Side-chain replacements in a minibinder against a Chloroflexota DUF445 family protein

The surface covered by the binder was largely helical and hydrophobic: a leucine- and proline-rich stretch of the DUF445 protein, a second helical segment bearing a tryptophan, and another tryptophan in a loop. The binder was a 68-residue minibinder with three helices. All structures and binding effects described here came from computation rather than experiment.

Target sequence: MSETVLPQADEELVAQVRGLLAGAPSSFEEYEAGEGRRAVVPADVTQATEAERALEHPQGILGWLWDQVARVAKMVICGPEVYDRLIVVSADEIKAKVDELLGELIARITDRLPVWLRPLVPLIRPIVAQAIAYEIHRALNQGLQTYCGVV

Starting binder sequence: MDEFLYKLFKKKKKENKEEYKKAKKKVVKAYYEEFENGDDDDDEEKKFQKSVFKFLPNIFEEIEKEDQ

Predicted structure:
Amino acid sequence: MSETVLPQADEELVAQVRGLLAGAPSSFEEYEAGEGRRAVVPADVTQATEAERALEHPQGILGWLWDQVARVAKMVICGPEVYDRLIVVSADEIKAKVDELLGELIARITDRLPVWLRPLVPLIRPIVAQAIAYEIHRALNQGLQTYCGVV
Amino acid sequence: MDEFLYKLFKKKKKENKEEYKKAKKKVVKAYYEEFENGDDDDDEEKKFQKSVFKFLPNIFEEIEKEDQ
Repeated sequence: MSETVLPQADEELVAQVRGLLAGAPSSFEEYEAGEGRRAVVPADVTQATEAERALEHPQGILGWLWDQVARVAKMVICGPEVYDRLIVVSADEIKAKVDELLGELIARITDRLPVWLRPLVPLIRPIVAQAIAYEIHRALNQGLQTYCGVV
Repeated sequence: MDEFLYKLFKKKKKENKEEYKKAKKKVVKAYYEEFENGDDDDDEEKKFQKSVFKFLPNIFEEIEKEDQ
């Protein structure tokens, strides 16, 4: 069976990720400012991760959901179906190439989420979009080889 | 926390009630199929996952009570 039969991408999620990559304000930031302890809005993922680890109570659920999405996003970005197509692209063209592939990238990420998390996505799109956009941002800023641990 | 998820779910219900209802039904079903039916091991991550999903039904209940 061809594993390349992709599920249809969540167009709302794709639009949210595309907007975040273009610098649009995050709806997640709007919620965080009014509602809680989410520290993942800052660009420094190390600080956000340490803050989440300092939490000892169930209120870390948002950080845990973020981590689940981020882990799958990295796995897909660094997997052969995406990595091999991005690694051959020049630094000047890679943002445009990511934008071109974004629908497929999002579809592959959502398809590989745990089965219990997939149905939750429509309810938590802002969190999912932010985590995906953040991992794409990390990949492009660090360089794919460094981000994926190839070198 | 609970309150952030509550507001996020409530916002989704306002934006698209049909999608909210469909997603809620699927989430509750997945919870019972994955966690209540005894895929029971001593994996700490699984225990944390079960703890997290204890709160989802309560969030849905609170939202539904507001419709009354």

Each mutant was made from, and compared with, the running best, initially the starting design. All replacements were in the binder.

1. A30→Y with V52→T performed about as well in silico as the starting design, which was retained. On helix 2, A30 had only grazed target V115, W116 and P119, whereas the larger tyrosine packed against V115 and W116. On helix 3, V52 had rested on target I61 and W64, which the more polar threonine scarcely reached. A gain and a loss may have cancelled, although the pose also shifted.

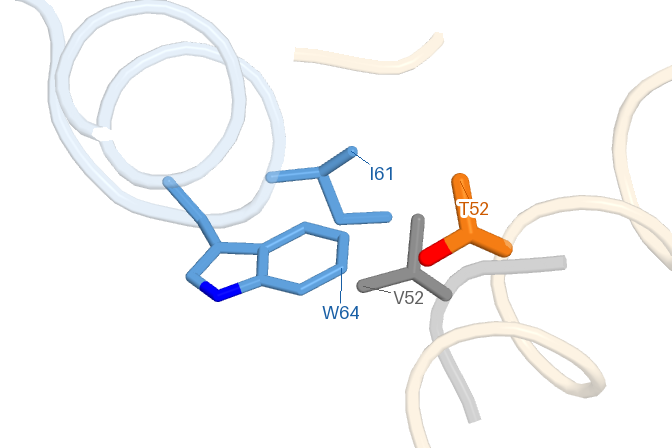
V52→T beside target I61 and W64, with the old side chain in gray, the new one in orange and target residues in blue. Throughout, dashed lines are the polar contacts of just the one model drawn; some don't hold up in repeat predictions, and the text doesn't count them.

2. D2→N with F4→Y was more likely to bind, by the model, and became the running best. Loop residue D2 had no stable partner, and the uncharged asparagine brushed target I61 and L62. On helix 1, tyrosine kept the phenylalanine's packing against target L62 and I127 but exchanged Y31 and E35 for P42. A ring with a polar tip may suit this border of the hydrophobic patch, though neither replacement was tested alone.

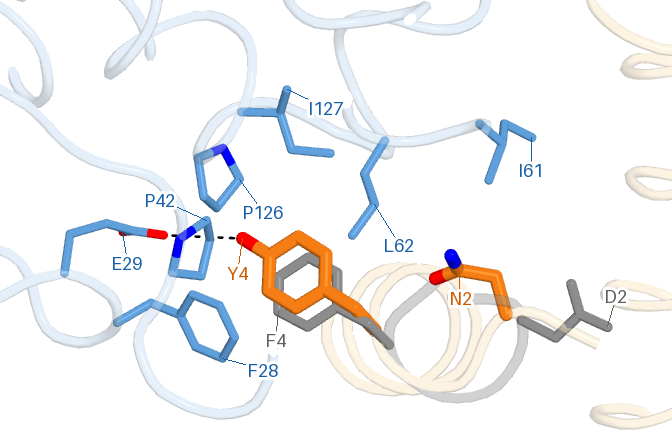
F4→Y and D2→N among target residues including P42, I61, L62 and I127.

3. The combination L8→I, A23→I and V52→I underperformed severely in silico and was discarded. The model could not place it reliably. Previously, L8 (helix 1) had packed against target I124, P126 and I127, A23 (helix 2) against L123, and V52 (helix 3) against I61 and W64. All three sites remained hydrophobic, which suggested a problem of shape or bulk at one or more of them.

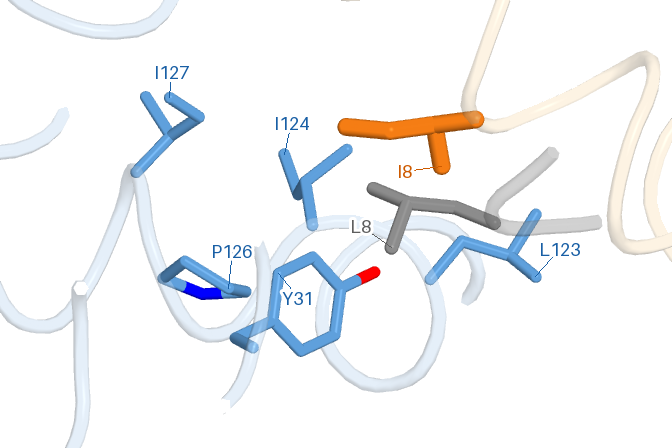
L8→I with target Y31, L123, I124, P126 and I127.

4. With N2→D and Y20→K, the binder was far less likely to bind, by the model, and its position became uncertain. The first replacement restored the original aspartate where N2 had lightly touched target I61 and L62. The second put a flexible, charged chain on helix 2 where a ring had covered target L123. Losing that cover seemed the likelier cause, but the effects were not separated.

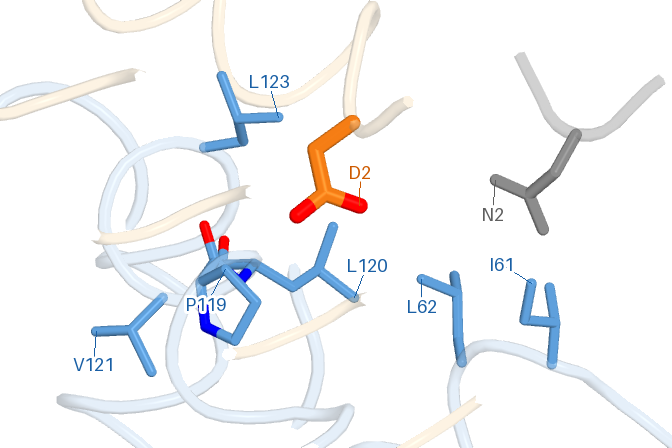
N2→D, laid onto the earlier design's pose, with target residues including I61, L62 and L123.

5. L8→I with Q49→V fell far below the running best in silico. No dependable pose emerged to replace the packing of L8 on target I124, P126 and I127, or of Q49 (helix 3) on target W64 and W116. Both new residues branch at the β-carbon, which is less favorable in a helix, and valine also lacks glutamine's reach.

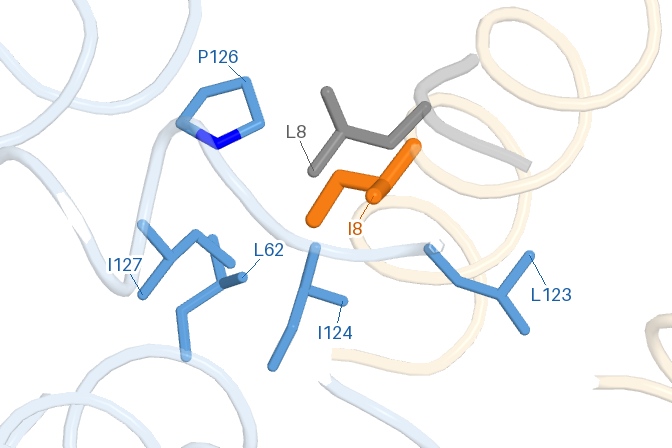
L8→I, laid onto the earlier design's pose, with target L62, L123, I124, P126 and I127.

6. Pairing L8→I with Q49→H likewise gave a mutant much less likely to bind, by the model. Its placement was unresolved, so it was unknown whether histidine could pack against the target's two tryptophans as Q49 had. L8→I was common to mutants 3, 5 and 6, implying that the target surface around P126 and I127 preferred leucine's shape, although this replacement was never isolated.

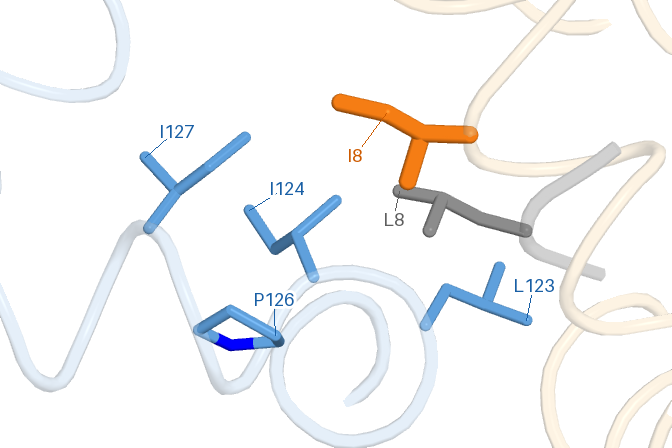
L8→I with target L123, I124, P126 and I127.

7. L5→W with F35→N underperformed by a wide margin in silico. L5, on helix 1, had lain against target L62 and L65, where an indole may have been too bulky. F35, on helix 2, had no persistent target contact in the running best, so any cost of asparagine there may have arisen within the binder's fold. Without a trustworthy pose, neither explanation could be checked.

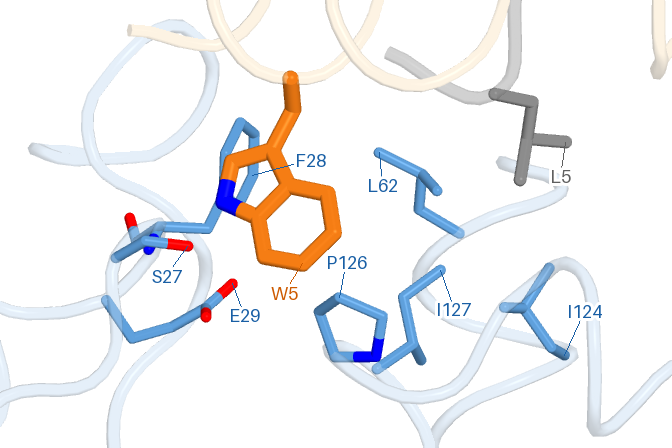
L5→W, laid onto the earlier design's pose, with target residues including F28, L62, I124 and I127.

8. A23→G with K24→R, both on helix 2, was less likely to bind, by the model. A23 had packed against target L123, whereas glycine only skimmed P119 and L123. Arginine made marginal contact with L123, where K24 had made none consistently, and binder Q49 gained a hydrogen bond to target W116. These gains apparently did not offset the loss of alanine's methyl group and helix-forming tendency.

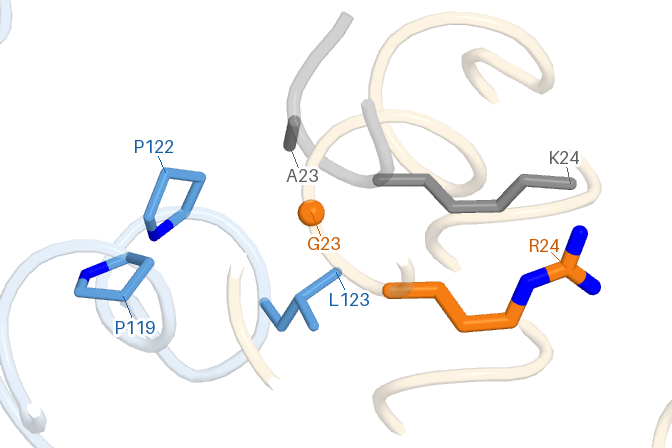
A23→G and K24→R with target P119, P122 and L123.

9. F9→L with F48→N underperformed the running best in silico. On helix 1, F9 had spanned target L120 and L123, but the smaller leucine reached only L123. On helix 3, F48 had leaned on target W64, while the short, polar asparagine found no lasting partner. Both replacements uncovered hydrophobic surface, and either could have contributed.

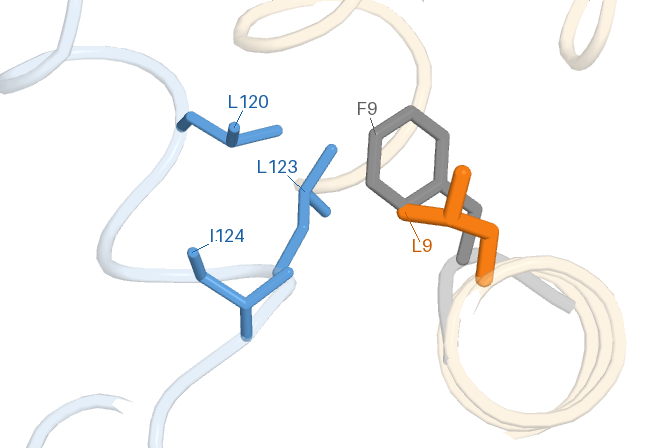
F9→L with target L120, L123 and I124.

10. A23→S, K26→Q and V27→P together left the binder far less likely to bind, by the model, with no credible pose. These helix 2 positions had packed against the target: A23 on L123, K26 on P119, and V27 on P119 and L120. Proline lacks the backbone NH needed within a helix and was the chief suspect, although serine also brought polarity to a hydrophobic contact.

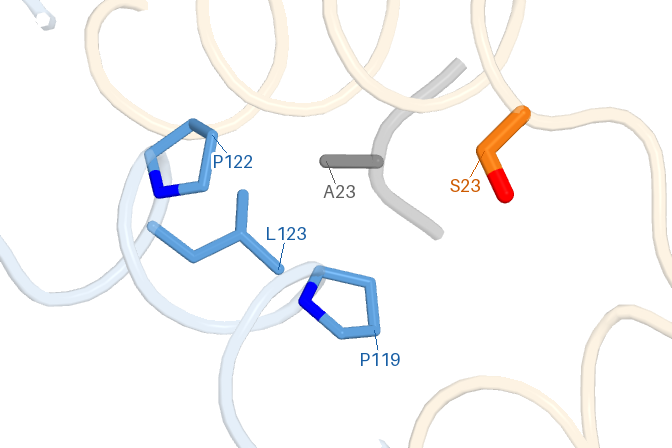
A23→S, laid onto the earlier design's pose, with target P119, P122 and L123.

11. E19→D, E34→D and F35→Y, all on helix 2, underperformed heavily in silico. The binder could no longer be positioned with confidence. E19 had packed against target P122 and formed a salt bridge with R125, despite lying near the like-charged E12. E34 had touched target W116, and F35 had no regular partner. Aspartate keeps the charge but is shorter and less suited to helices, which may have compromised both glutamate sites.

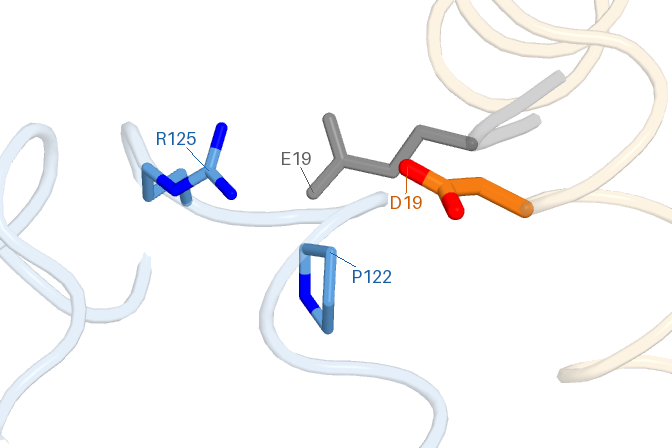
E19→D with target P122 and R125.

12. F48→L with Q49→E was about as likely to bind, by the model, as the running best, and was not adopted. Leucine lost the contact of F48 with target W64. Glutamate, similar in shape to glutamine, preserved packing against target W64 and W116, and binder E34 gained contact with target V115. The ring at position 48 thus appeared dispensable, at least in this combination.

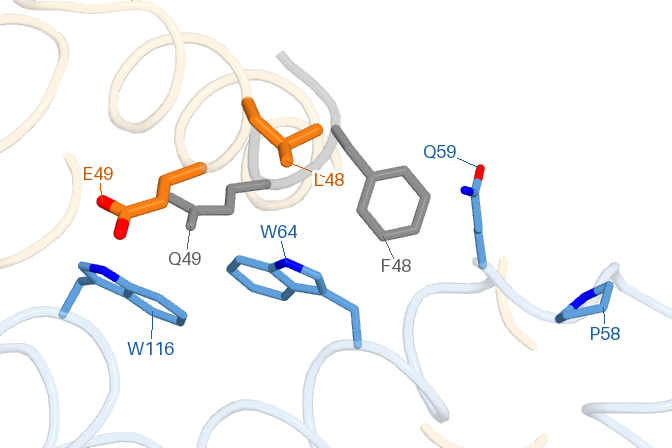
Q49→E and F48→L with target P58, Q59, W64 and W116.

13. The mutant carrying N2→F, Y4→L and K11→Q underperformed in silico. Phenylalanine at position 2 glanced off target T49, A51 and E52 instead of I61 and L62. Leucine at position 4 kept target L62 and gained V45, but gave up P42 and I127. Position 11, on helix 1, remained disengaged, while binder F55 gained contact with target L55. Losing the ring against I127 was a plausible cause.

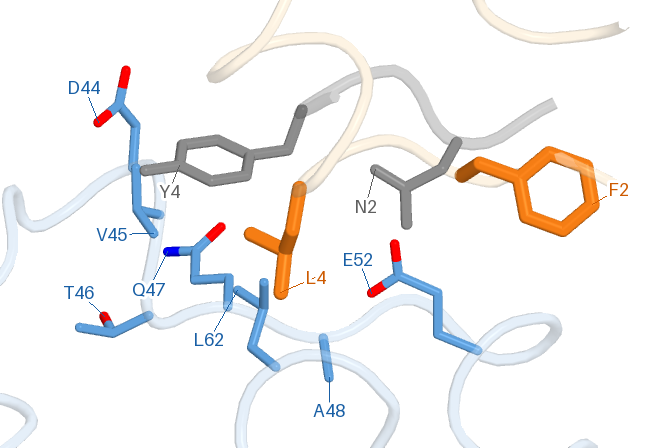
Y4→L and N2→F with target residues including V45, E52 and L62.

14. A30→I, F48→K and F55→M together outperformed the running best in silico and were carried forward. A30 had by now been resting on target W116, and isoleucine extended this contact to P119. Lysine retained the packing of F48 on target W64, presumably through its aliphatic stem. On helix 3, the flexible methionine reached target I61, where F55 had lacked a stable partner. Binder F53 gained contact with target L120 as binder F9 lost it. Broader hydrophobic coverage may explain the gain, which could not be assigned to one replacement.

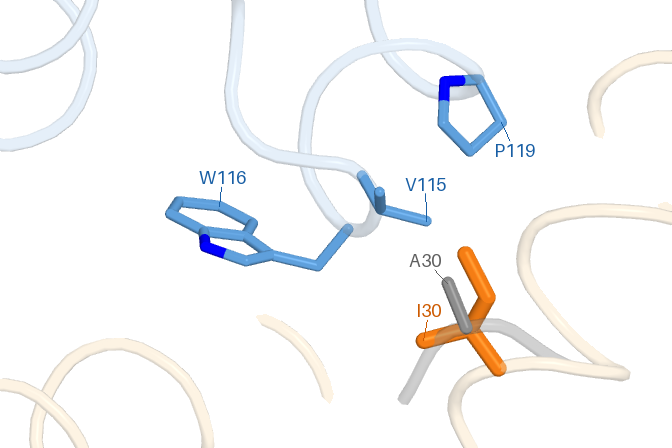
A30→I with target V115, W116 and P119.

15. E3→L with F53→Y was more likely to bind, by the model, and became the new running best. Position 3, on helix 1, had no consistent target contact before or after. On helix 3, tyrosine kept the packing of F53 against target W116 and L120 and added a hydrogen bond to the W116 backbone, while binder K26 lost contact with target P119. Loops often leave backbone groups available to a hydroxyl, making this bond an attractive explanation, though an indirect effect of E3→L was not excluded.

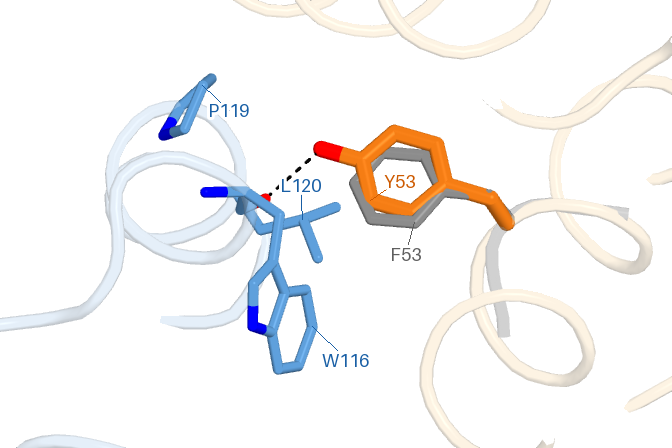
F53→Y with target W116, P119 and L120, the old binder laid onto the new pose.

16. G38→L with K54→E left performance in silico essentially unchanged, and the running best was kept. Neither position 38, in a loop, nor position 54, on helix 3, engaged the target steadily before or after. This was consistent with the tolerance of added bulk and a reversed charge.

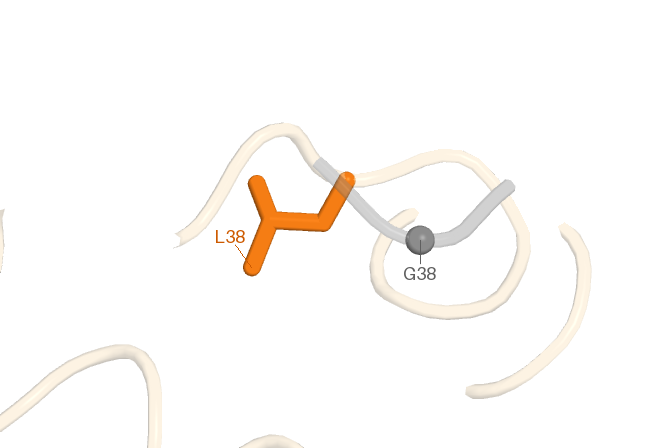
G38→L, with the old binder laid onto the new pose and no target residue close enough to be drawn.

Mutant 15 was the best design overall, carrying D2→N, E3→L, F4→Y, A30→I, F48→K, F53→Y and F55→M. It was far more likely to bind, by the model, than the starting design, and its interface was predicted with confidence.

Final binder sequence: MNLYLYKLFKKKKKENKEEYKKAKKKVVKIYYEEFENGDDDDDEEKKKQKSVYKMLPNIFEEIEKEDQ

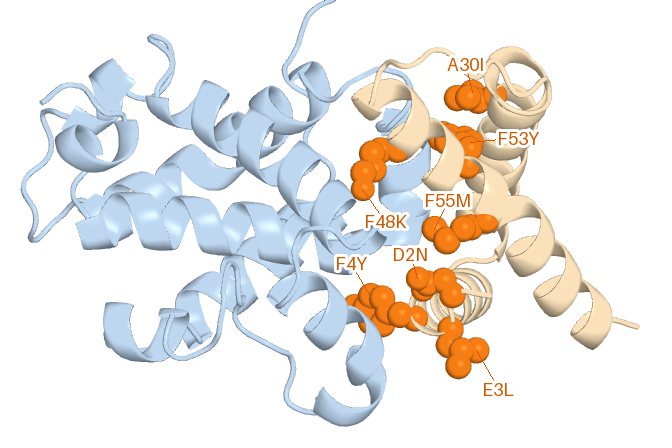
The final complex, with the target in pale blue, the binder in pale orange and side chains that differ from the start as orange spheres.

The predictions favored closely fitted hydrophobic packing, although each preference was inferred from combined replacements. Against target P119–I127, they favored binder rings at Y4, F9 and Y20, leucine at position 8, a small alanine at 23, and aliphatic V27 and I30. Against the target helix bearing I61, L62, W64 and L65, they favored binder L5, V52 and M55, with lysine accommodated at 48. Beside target W116, glutamine or glutamate suited binder position 49, and Y53 supplied both packing and a backbone hydrogen bond. Binder E19 and K12 formed salt bridges with target R125 and E12, respectively, though each also lay near a like charge.

The changes to avoid, on these predictions, were isoleucine at binder position 8, tryptophan at 5, loss of the rings at 4, 9 or 20, departures from alanine at 23, proline within helix 2, and shortening of its contacting glutamates. Replacements at 35 also warranted caution, since both occurred in mutants that underperformed severely in silico.